The target is a DUF4440 domain-containing protein from Lysobacter.

Target sequence: MDTVALQAHLLELEQRLLQPATRASVAALDGLVADDFVEIASSGRAFGKDEVLTRLPREAGLFQYRIEDFSLRLLGAGLALATYRATIVDADAARPARHSLRSSLWRHEDAGWRMVFHQGTPIAADRD

Starting nanobody, numbered sequentially along the chain: QVQLVESGGGSVQAGGSLRLSCAASGSTLSTKVYGWFRQAPGKEREGVAALYPIGGLTYYANSVKGRFTVSLDNAKNTVYLQMNSLKPEDTALYYCAAALRYVKSSTDPSQYDYWGQGTQVTVSA

Backbone model:
């Protein structure tokens, strides 16, 4: 099965969620996150869409995010699992980058694709 | 508004190589996908390759995978199709296409909004 077109679309949506302007906008976040969304933070705390919409706009910061090794698996009609490596860099590039492996579950809804689940696992710096 | 102009077509013997170019102009920053299509006499237009500028993802039809390579030069807004190990069945009119929205299928010509005029590729036995 060729899923290249969907992979390109969901990669763009993942990148859009990482943009400071998107993260500062309740309306933009509401359009990309499902009502039943759950994230499990690296601290072990789980939270849902309500917290995303209230907390992220206050925390829109000066971080740059880079997505690498983005891979997509179709799990069923309108359901896709994305996995990738993320690198988080402070705007002041002097601090060490933080790395993680990430997974997201995306569901196709009437208005488009929305993220249903997200979890990241911190990892050591890249081998290169 | 995107304008596409293909070049690089011609005649070559089987086993040879050609590089097609597709110069894009206009609202090129809005382009979500570039596609290469071909149409042989008496056949339907078929998708050959596609390139998604964001992420650099590429798609290839099974009949050309391993022989054709699509690439994008962002500085020149030019998409290339490098065609190696050409076969007589590759003979066709080759088209460049673009869409300003994400498509559900890389090979569905109905999902591409802008088209070039085509450039002929002829591969002799």
């Amino acid at each position: 099965m060729d899923t290249v077109a969907l992979q390109a679309h969901l990669l763009e949506l993942e990148q859009r969620l990482l943009q400071p302007a998107t993260r500062a906008s309740v309306a933009a976040l509401d359009g990309l996150v499902a009502d039943d969304f759950v994230e499990i933070a690296s601290s072990g705390r789980a939270f849902g869409k309500d917290e995303v919409l209230t907390r992220l706009p206050r925390e829109a910061g000066l971080f740059q995010y880079r997505i690498e090794d983005f891979s997509l698996r179709l799990l069923g009609a309108g359901l896709a699992l994305a996995t990738y490596r993320a690198t988080i860099v402070d705007a002041d590039a002097a601090r060490p980058a933080r790395h993680s492996l990430r997974s997201s579950l995306w569901r196709h809804e009437d208005a488009g694709w929305r993220m249903v689940f997200h979890q990241g696992t911190p990892i050591a710096a890249d081998r290169d | 508004q995107v304008q596409l102009v293909e070049s690089g077509g011609g005649s070559v013997q089987a086993g040879g190589s050609l590089r097609l170019s597709c110069a894009a102009s206009g609202s090129t920053l809005s382009t979500k996908v570039y596609g290469w299509f071909r149409q042989a006499p008496g056949k339907e237009r078929e998708g050959v390759a596609a390139l998604y500028p964001i992420g650099g993802l590429t798609y290839y039809a099974n009949s050309v995978k391993g022989r054709f390579t699509v690439s994008l030069d962002n500085a020149k807004n030019t998409v290339y199709l490098q065609m190696n190990s050409l076969k007589p069945e590759d003979t066709a009119l080759y088209y460049c296409a673009a869409a300003l929205r994400y498509v559900k299928s890389s090979t569905d010509p109905s999902q591409y909004d802008y088209w070039g005029q085509g450039t002929q590729v002829t591969v002799s036995a």

Nothing here has been measured: all structures and effects on binding are computed predictions.

Is Y52F/S106T predicted to make a better, worse or equivalent binder?

Prediction: Worse. In the parent sequence, Y52 of CDR2 rests against the target's helical V4, A5 and A8, while S106 of CDR3 grazes target D2 and A5. The variant loses a hydroxyl, gains a methyl and cannot be placed reliably. Either substitution could be responsible.

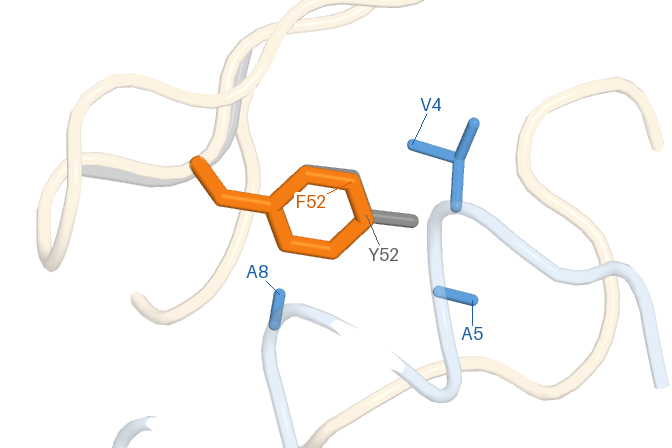
Y52F beside V4, A5 and A8, with the old side chain gray, the new one orange and target residues blue. In every panel, a dashed line is a polar contact in that particular model; the text counts only contacts that most of the models share.

Does G55W/Y102I sacrifice predicted binding strength?

Prediction: Yes, a great deal. Binder G55 only brushes target L11, and Y102 in CDR3 lies against target H9. The variant has no dependable binding mode, perhaps because tryptophan crowds CDR2, perhaps because isoleucine cannot replace a flat ring.

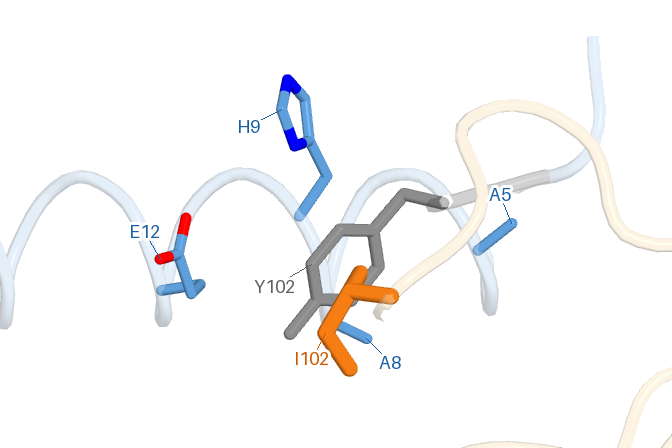
Y102I with target A5, A8, H9 and E12.

Does Y102L/V103W/S105V hurt or help modelled binding?

Prediction: It hurts badly. The ring that meets target H9 is removed, and two CDR3 residues that skim target A5 grow larger. No clear pose emerges, so the contacts cannot apportion blame.

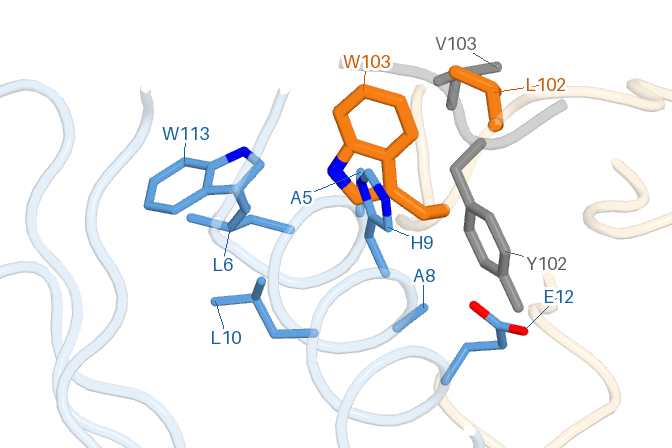
V103W and Y102L laid onto the parent's pose, near target A5, A8, H9 and E12.

What does I54Q/G55L/Y59H do to predicted binding?

Prediction: It severely impairs it. In the parent's CDR2, I54 leans on target E12 and Y59 covers target D2 and V4. Both become more polar as the flexible G55 gains a side chain, and their combined effect leaves the docking uncertain.

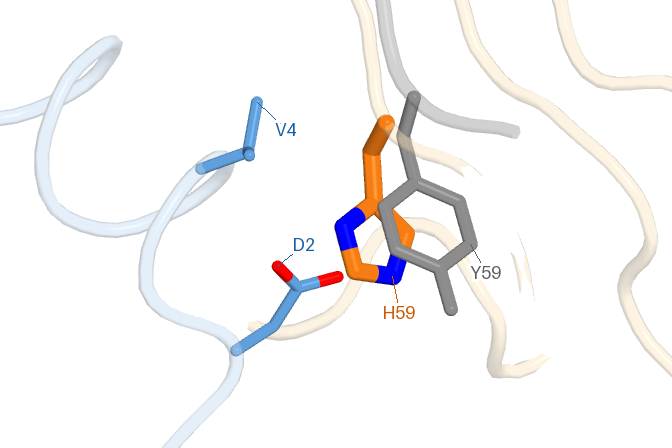
Y59H with target D2 and V4.

Is L57D/Y102N/V103P expected to be deleterious to binding?

Prediction: Yes, highly. Binder L57 normally sits against Q7 and A8 of the target helix, where a charged aspartate would be costly to bury. CDR3 also loses a ring and gains a restrictive proline. Any of these might explain why the complex is no longer well defined.

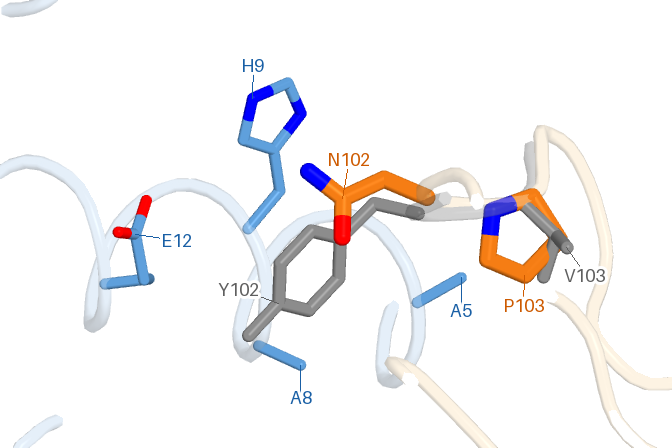
Y102N and V103P laid onto the parent's pose, with target A5, A8, H9 and E12.

How should S106V alone rate as a binder: better, worse or equivalent?

Prediction: Much worse, with no trustworthy pose. The serine's light contact with target D2 and A5 gives little warning of this. A small polar side chain may be needed beside the aspartate, whose charge valine cannot accommodate with a hydrogen bond.

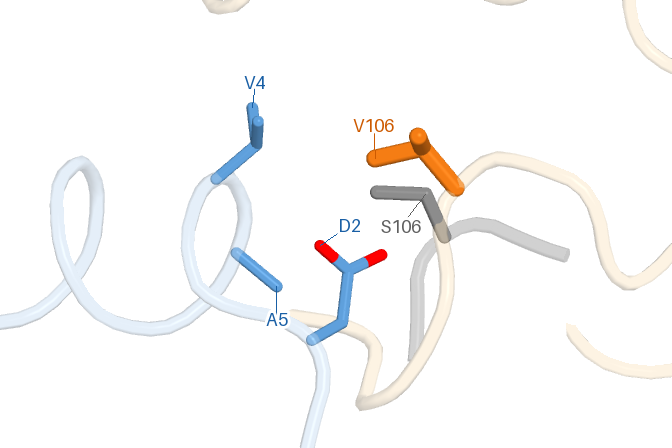
S106V with target D2, V4 and A5.

Does Y59H by itself give up predicted strength?

Prediction: Yes, strength is sacrificed. Tyrosine lies over target D2 and V4, whereas histidine leaves the binder's placement in doubt. Its smaller, more polar ring is probably a poorer partner for the valine.

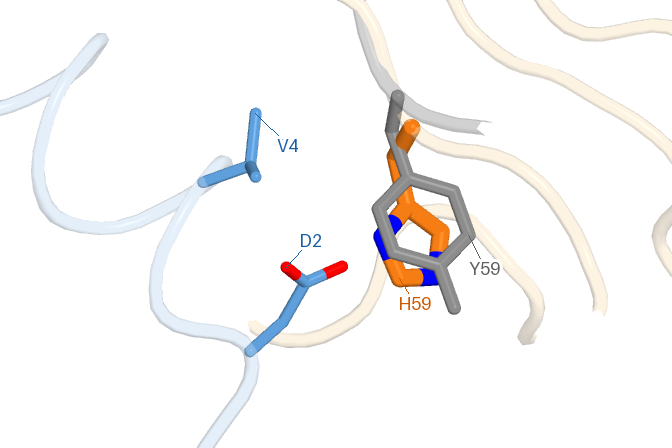
Y59H beside target D2 and V4.

Would Y52F/Y102G hurt or help computed binding?

Prediction: It hurts greatly, and no convincing complex forms. Binder position 52 keeps its ring, but position 102 loses the whole side chain that meets target H9. The drop exceeds that of Y52F/S106T, which casts suspicion on the glycine without isolating it.

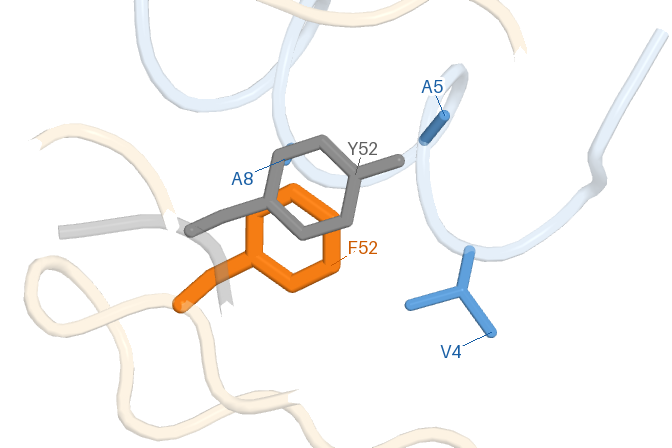
Y52F with target V4, A5 and A8.

What effect is Y52Q expected to have on binding?

Prediction: It impairs binding and leaves the pose unsettled. Target V4, A5 and A8 form a low, nonpolar patch, which a broad ring presumably covers better than a flexible amide does.

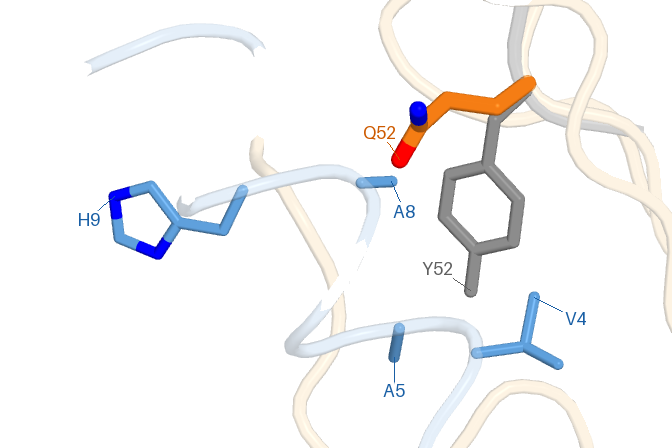
Y52Q laid onto the parent's pose, with target V4, A5, A8 and H9.

Is Y59F deleterious to modelled binding?

Prediction: No, it is about neutral, and the parent sequence is retained. Phenylalanine keeps the contact with target V4 and drops the one with D2. Set beside Y59H, this suggests that a sizeable hydrophobic ring matters here and the hydroxyl is dispensable.

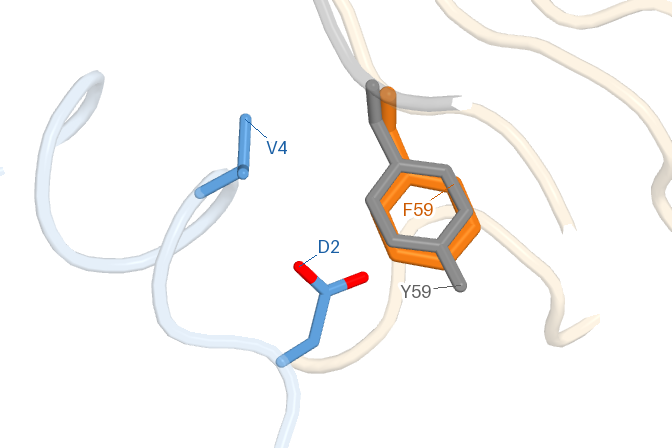
Y59F with target D2 and V4.

Would Y52L be computed as a better binder, a worse one or an equivalent one?

Prediction: A far worse one. The contacts with target V4, A5 and A8 give way to an uncertain pose. Leucine fares worse even than glutamine, so hydrophobicity is apparently not enough, and tyrosine's shape or hydroxyl may count.

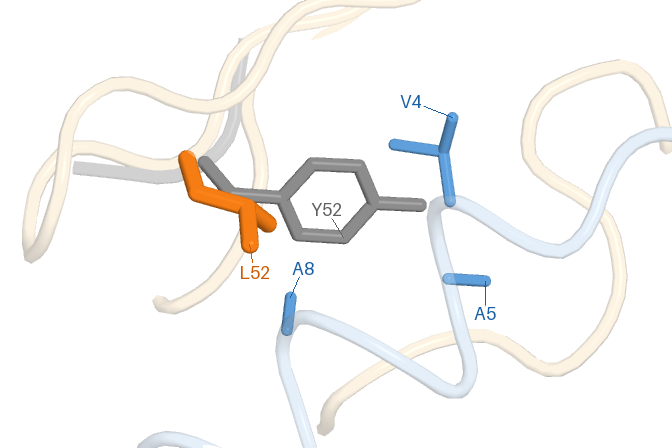
Y52L laid onto the parent's pose, with target V4, A5 and A8.

Does L29F/L57I/K104Y cost predicted binding strength?

Prediction: No, strength improves, and this variant becomes the parent sequence. Binder position 29, in CDR1, makes no lasting target contact before or after, and I57 meets target Q7 and A8 as leucine did. Where K104 only grazed target A5, Y104 forms a main-chain hydrogen bond with the backbone of target D2. Binder I54 also gains contacts with target A8 and Q15. The nanobody seems to sit more snugly, though no single substitution can claim the credit.

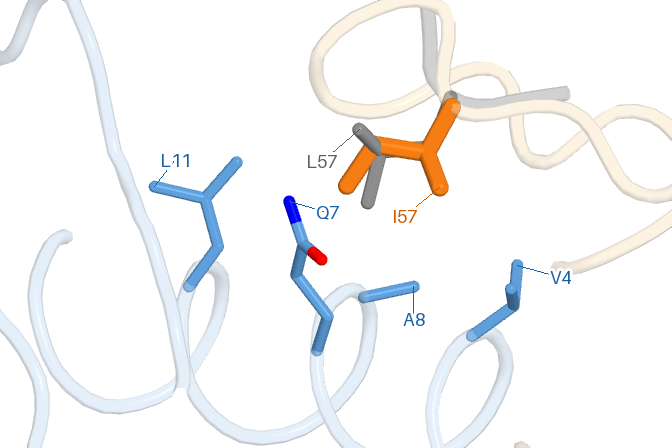
L57I with target V4, Q7, A8 and L11.

Does T58V/Y102P/S106N hurt or help the predicted interaction?

Prediction: It hurts heavily, leaving no reliable pose. Binder T58 has only a glancing contact with target V4, but in the new parent Y102 spans target A8, H9 and E12, and S106 hydrogen-bonds to D2 through both backbone and side chain. Disturbing these two CDR3 anchors together is a plausible cause.

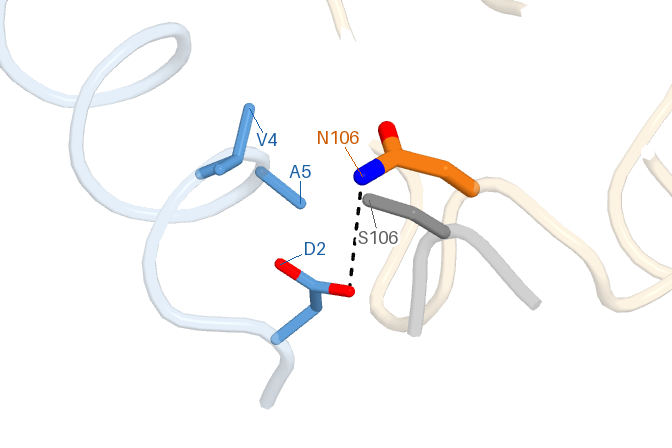
S106N with target D2, V4 and A5.

What does I57A do to computed binding?

Prediction: It greatly impairs it. Alanine no longer reaches target Q7 and A8 and merely skims V4, while binder I54 loses its contacts with target A8 and Q15. Bulk at position 57 thus appears to hold the neighbouring part of CDR2 against the helix as well.

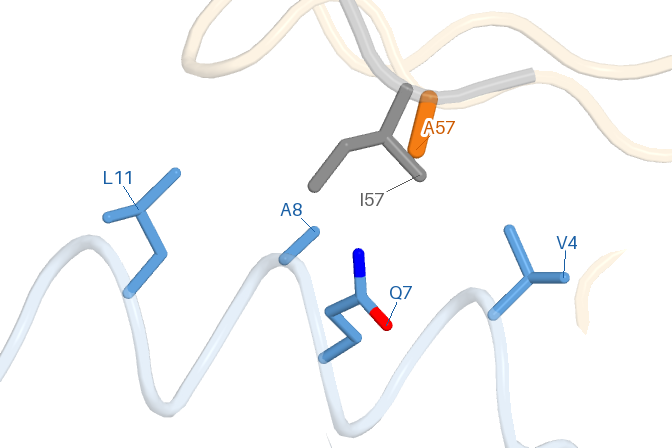
I57A with target V4, Q7, A8 and L11.

Is S105Y predicted to be deleterious to binding?

Prediction: No, it is advantageous, and it joins the parent sequence. Serine has only a faint contact with target D2. Tyrosine lies against target M1 and hydrogen-bonds to its backbone, so the gain probably comes from pairing a ring with methionine while adding a polar link.

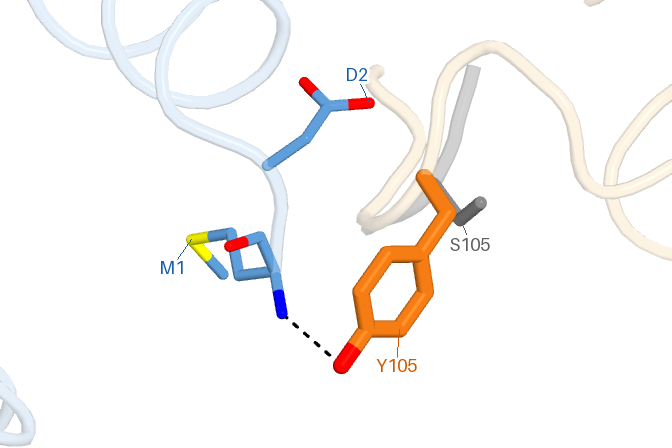
S105Y with target M1 and D2.

Does Y104W/Y105W/S106N give a better, worse or equivalent binder in the model?

Prediction: A much worse one, with no settled placement. In the parent, both tyrosines contact target M1, and the three residues together make a network of hydrogen bonds to M1 and D2. Enlarging all three may overcrowd this close fit.

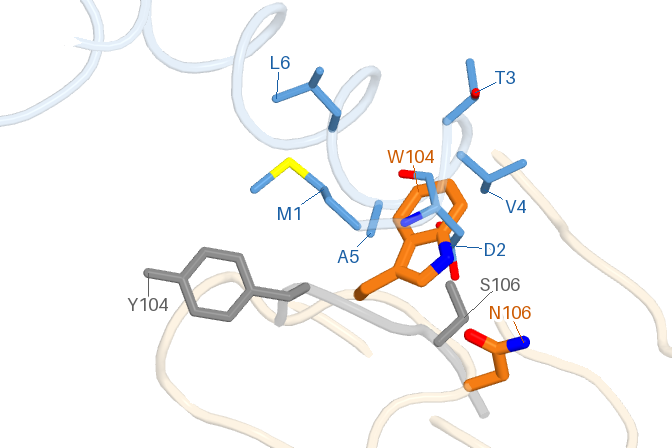
Y104W and S106N laid onto the parent's pose, with target M1 through L6.

Does I54S/I57L sacrifice expected binding strength?

Prediction: Yes, severely, and the pose becomes unreliable. The parent's I54 touches target A8, L11, E12 and Q15, a surface that small, polar serine would cover poorly. Leucine at 57 reaches target Q7 and A8 in the starting design, so I54S is the likelier culprit, although it is not tested alone.

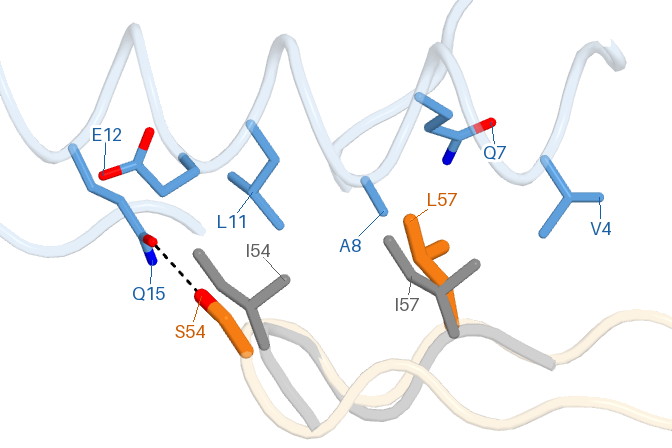
I54S and I57L with target V4, Q7, A8, L11, E12 and Q15.

Does I54V/G56S hurt or help predicted binding?

Prediction: It helps, and both substitutions are kept. Valine remains branched and nonpolar, retaining target A8, L11 and E12 while giving up Q15. Binder position 56 has no persistent target contact as glycine or serine. The contacts do not explain the gain, and the two effects cannot be separated.

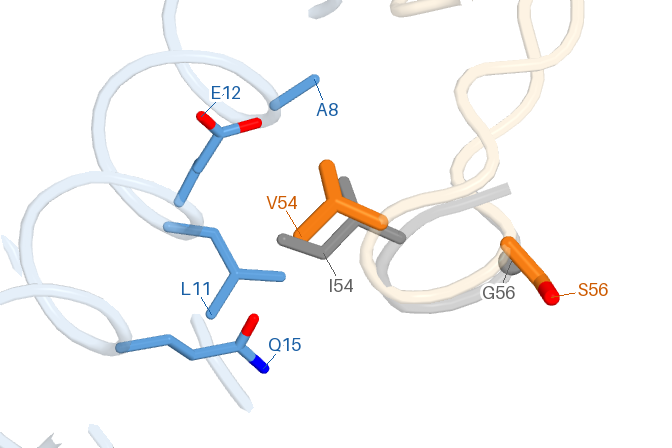
I54V and G56S with target A8, L11, E12 and Q15.

This variant is the best overall. It carries L29F/I54V/G56S/L57I/K104Y/S105Y, has a confidently modelled interface and is predicted to bind far better than the starting design.

Final sequence: QVQLVESGGGSVQAGGSLRLSCAASGSTFSTKVYGWFRQAPGKEREGVAALYPVGSITYYANSVKGRFTVSLDNAKNTVYLQMNSLKPEDTALYYCAAALRYVYYSTDPSQYDYWGQGTQVTVSA

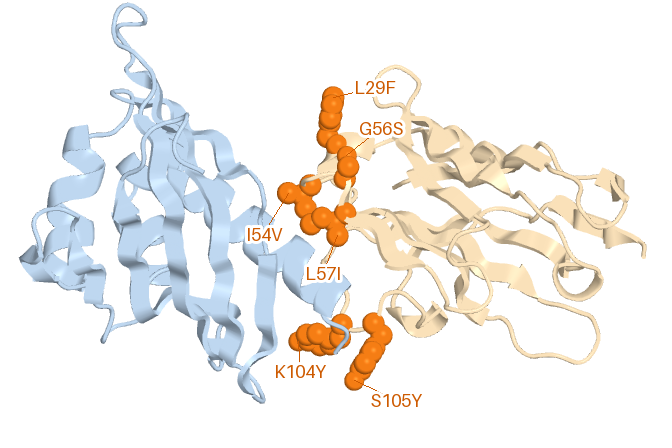
The final complex, with the target pale blue, the binder pale orange and side chains that differ from the start as orange spheres.

What, then, does this target want from a binder? Along its first helix, the predictions favor hydrophobic cover from CDR2: tyrosine at 52 over target V4, A5 and A8, valine or isoleucine at 54 against A8, L11 and E12, isoleucine or leucine at 57 against Q7 and A8, and tyrosine or phenylalanine at 59 over V4. In the final model, target E12 also receives a salt bridge from binder K32 and a hydrogen bond from Y102, which lies across A8 and H9 as well. At the target's M1 and D2, the predictions favor CDR3 tyrosines at 104 and 105 followed by serine at 106, combining ring contacts to the methionine with hydrogen bonds to both residues.

They disfavor glutamine or leucine at binder position 52, alanine at 57, histidine at 59 and valine at 106. Every variant that replaces Y102, enlarges G55 or makes position 54 polar also fares much worse, but always alongside other substitutions, so those warnings are less certain.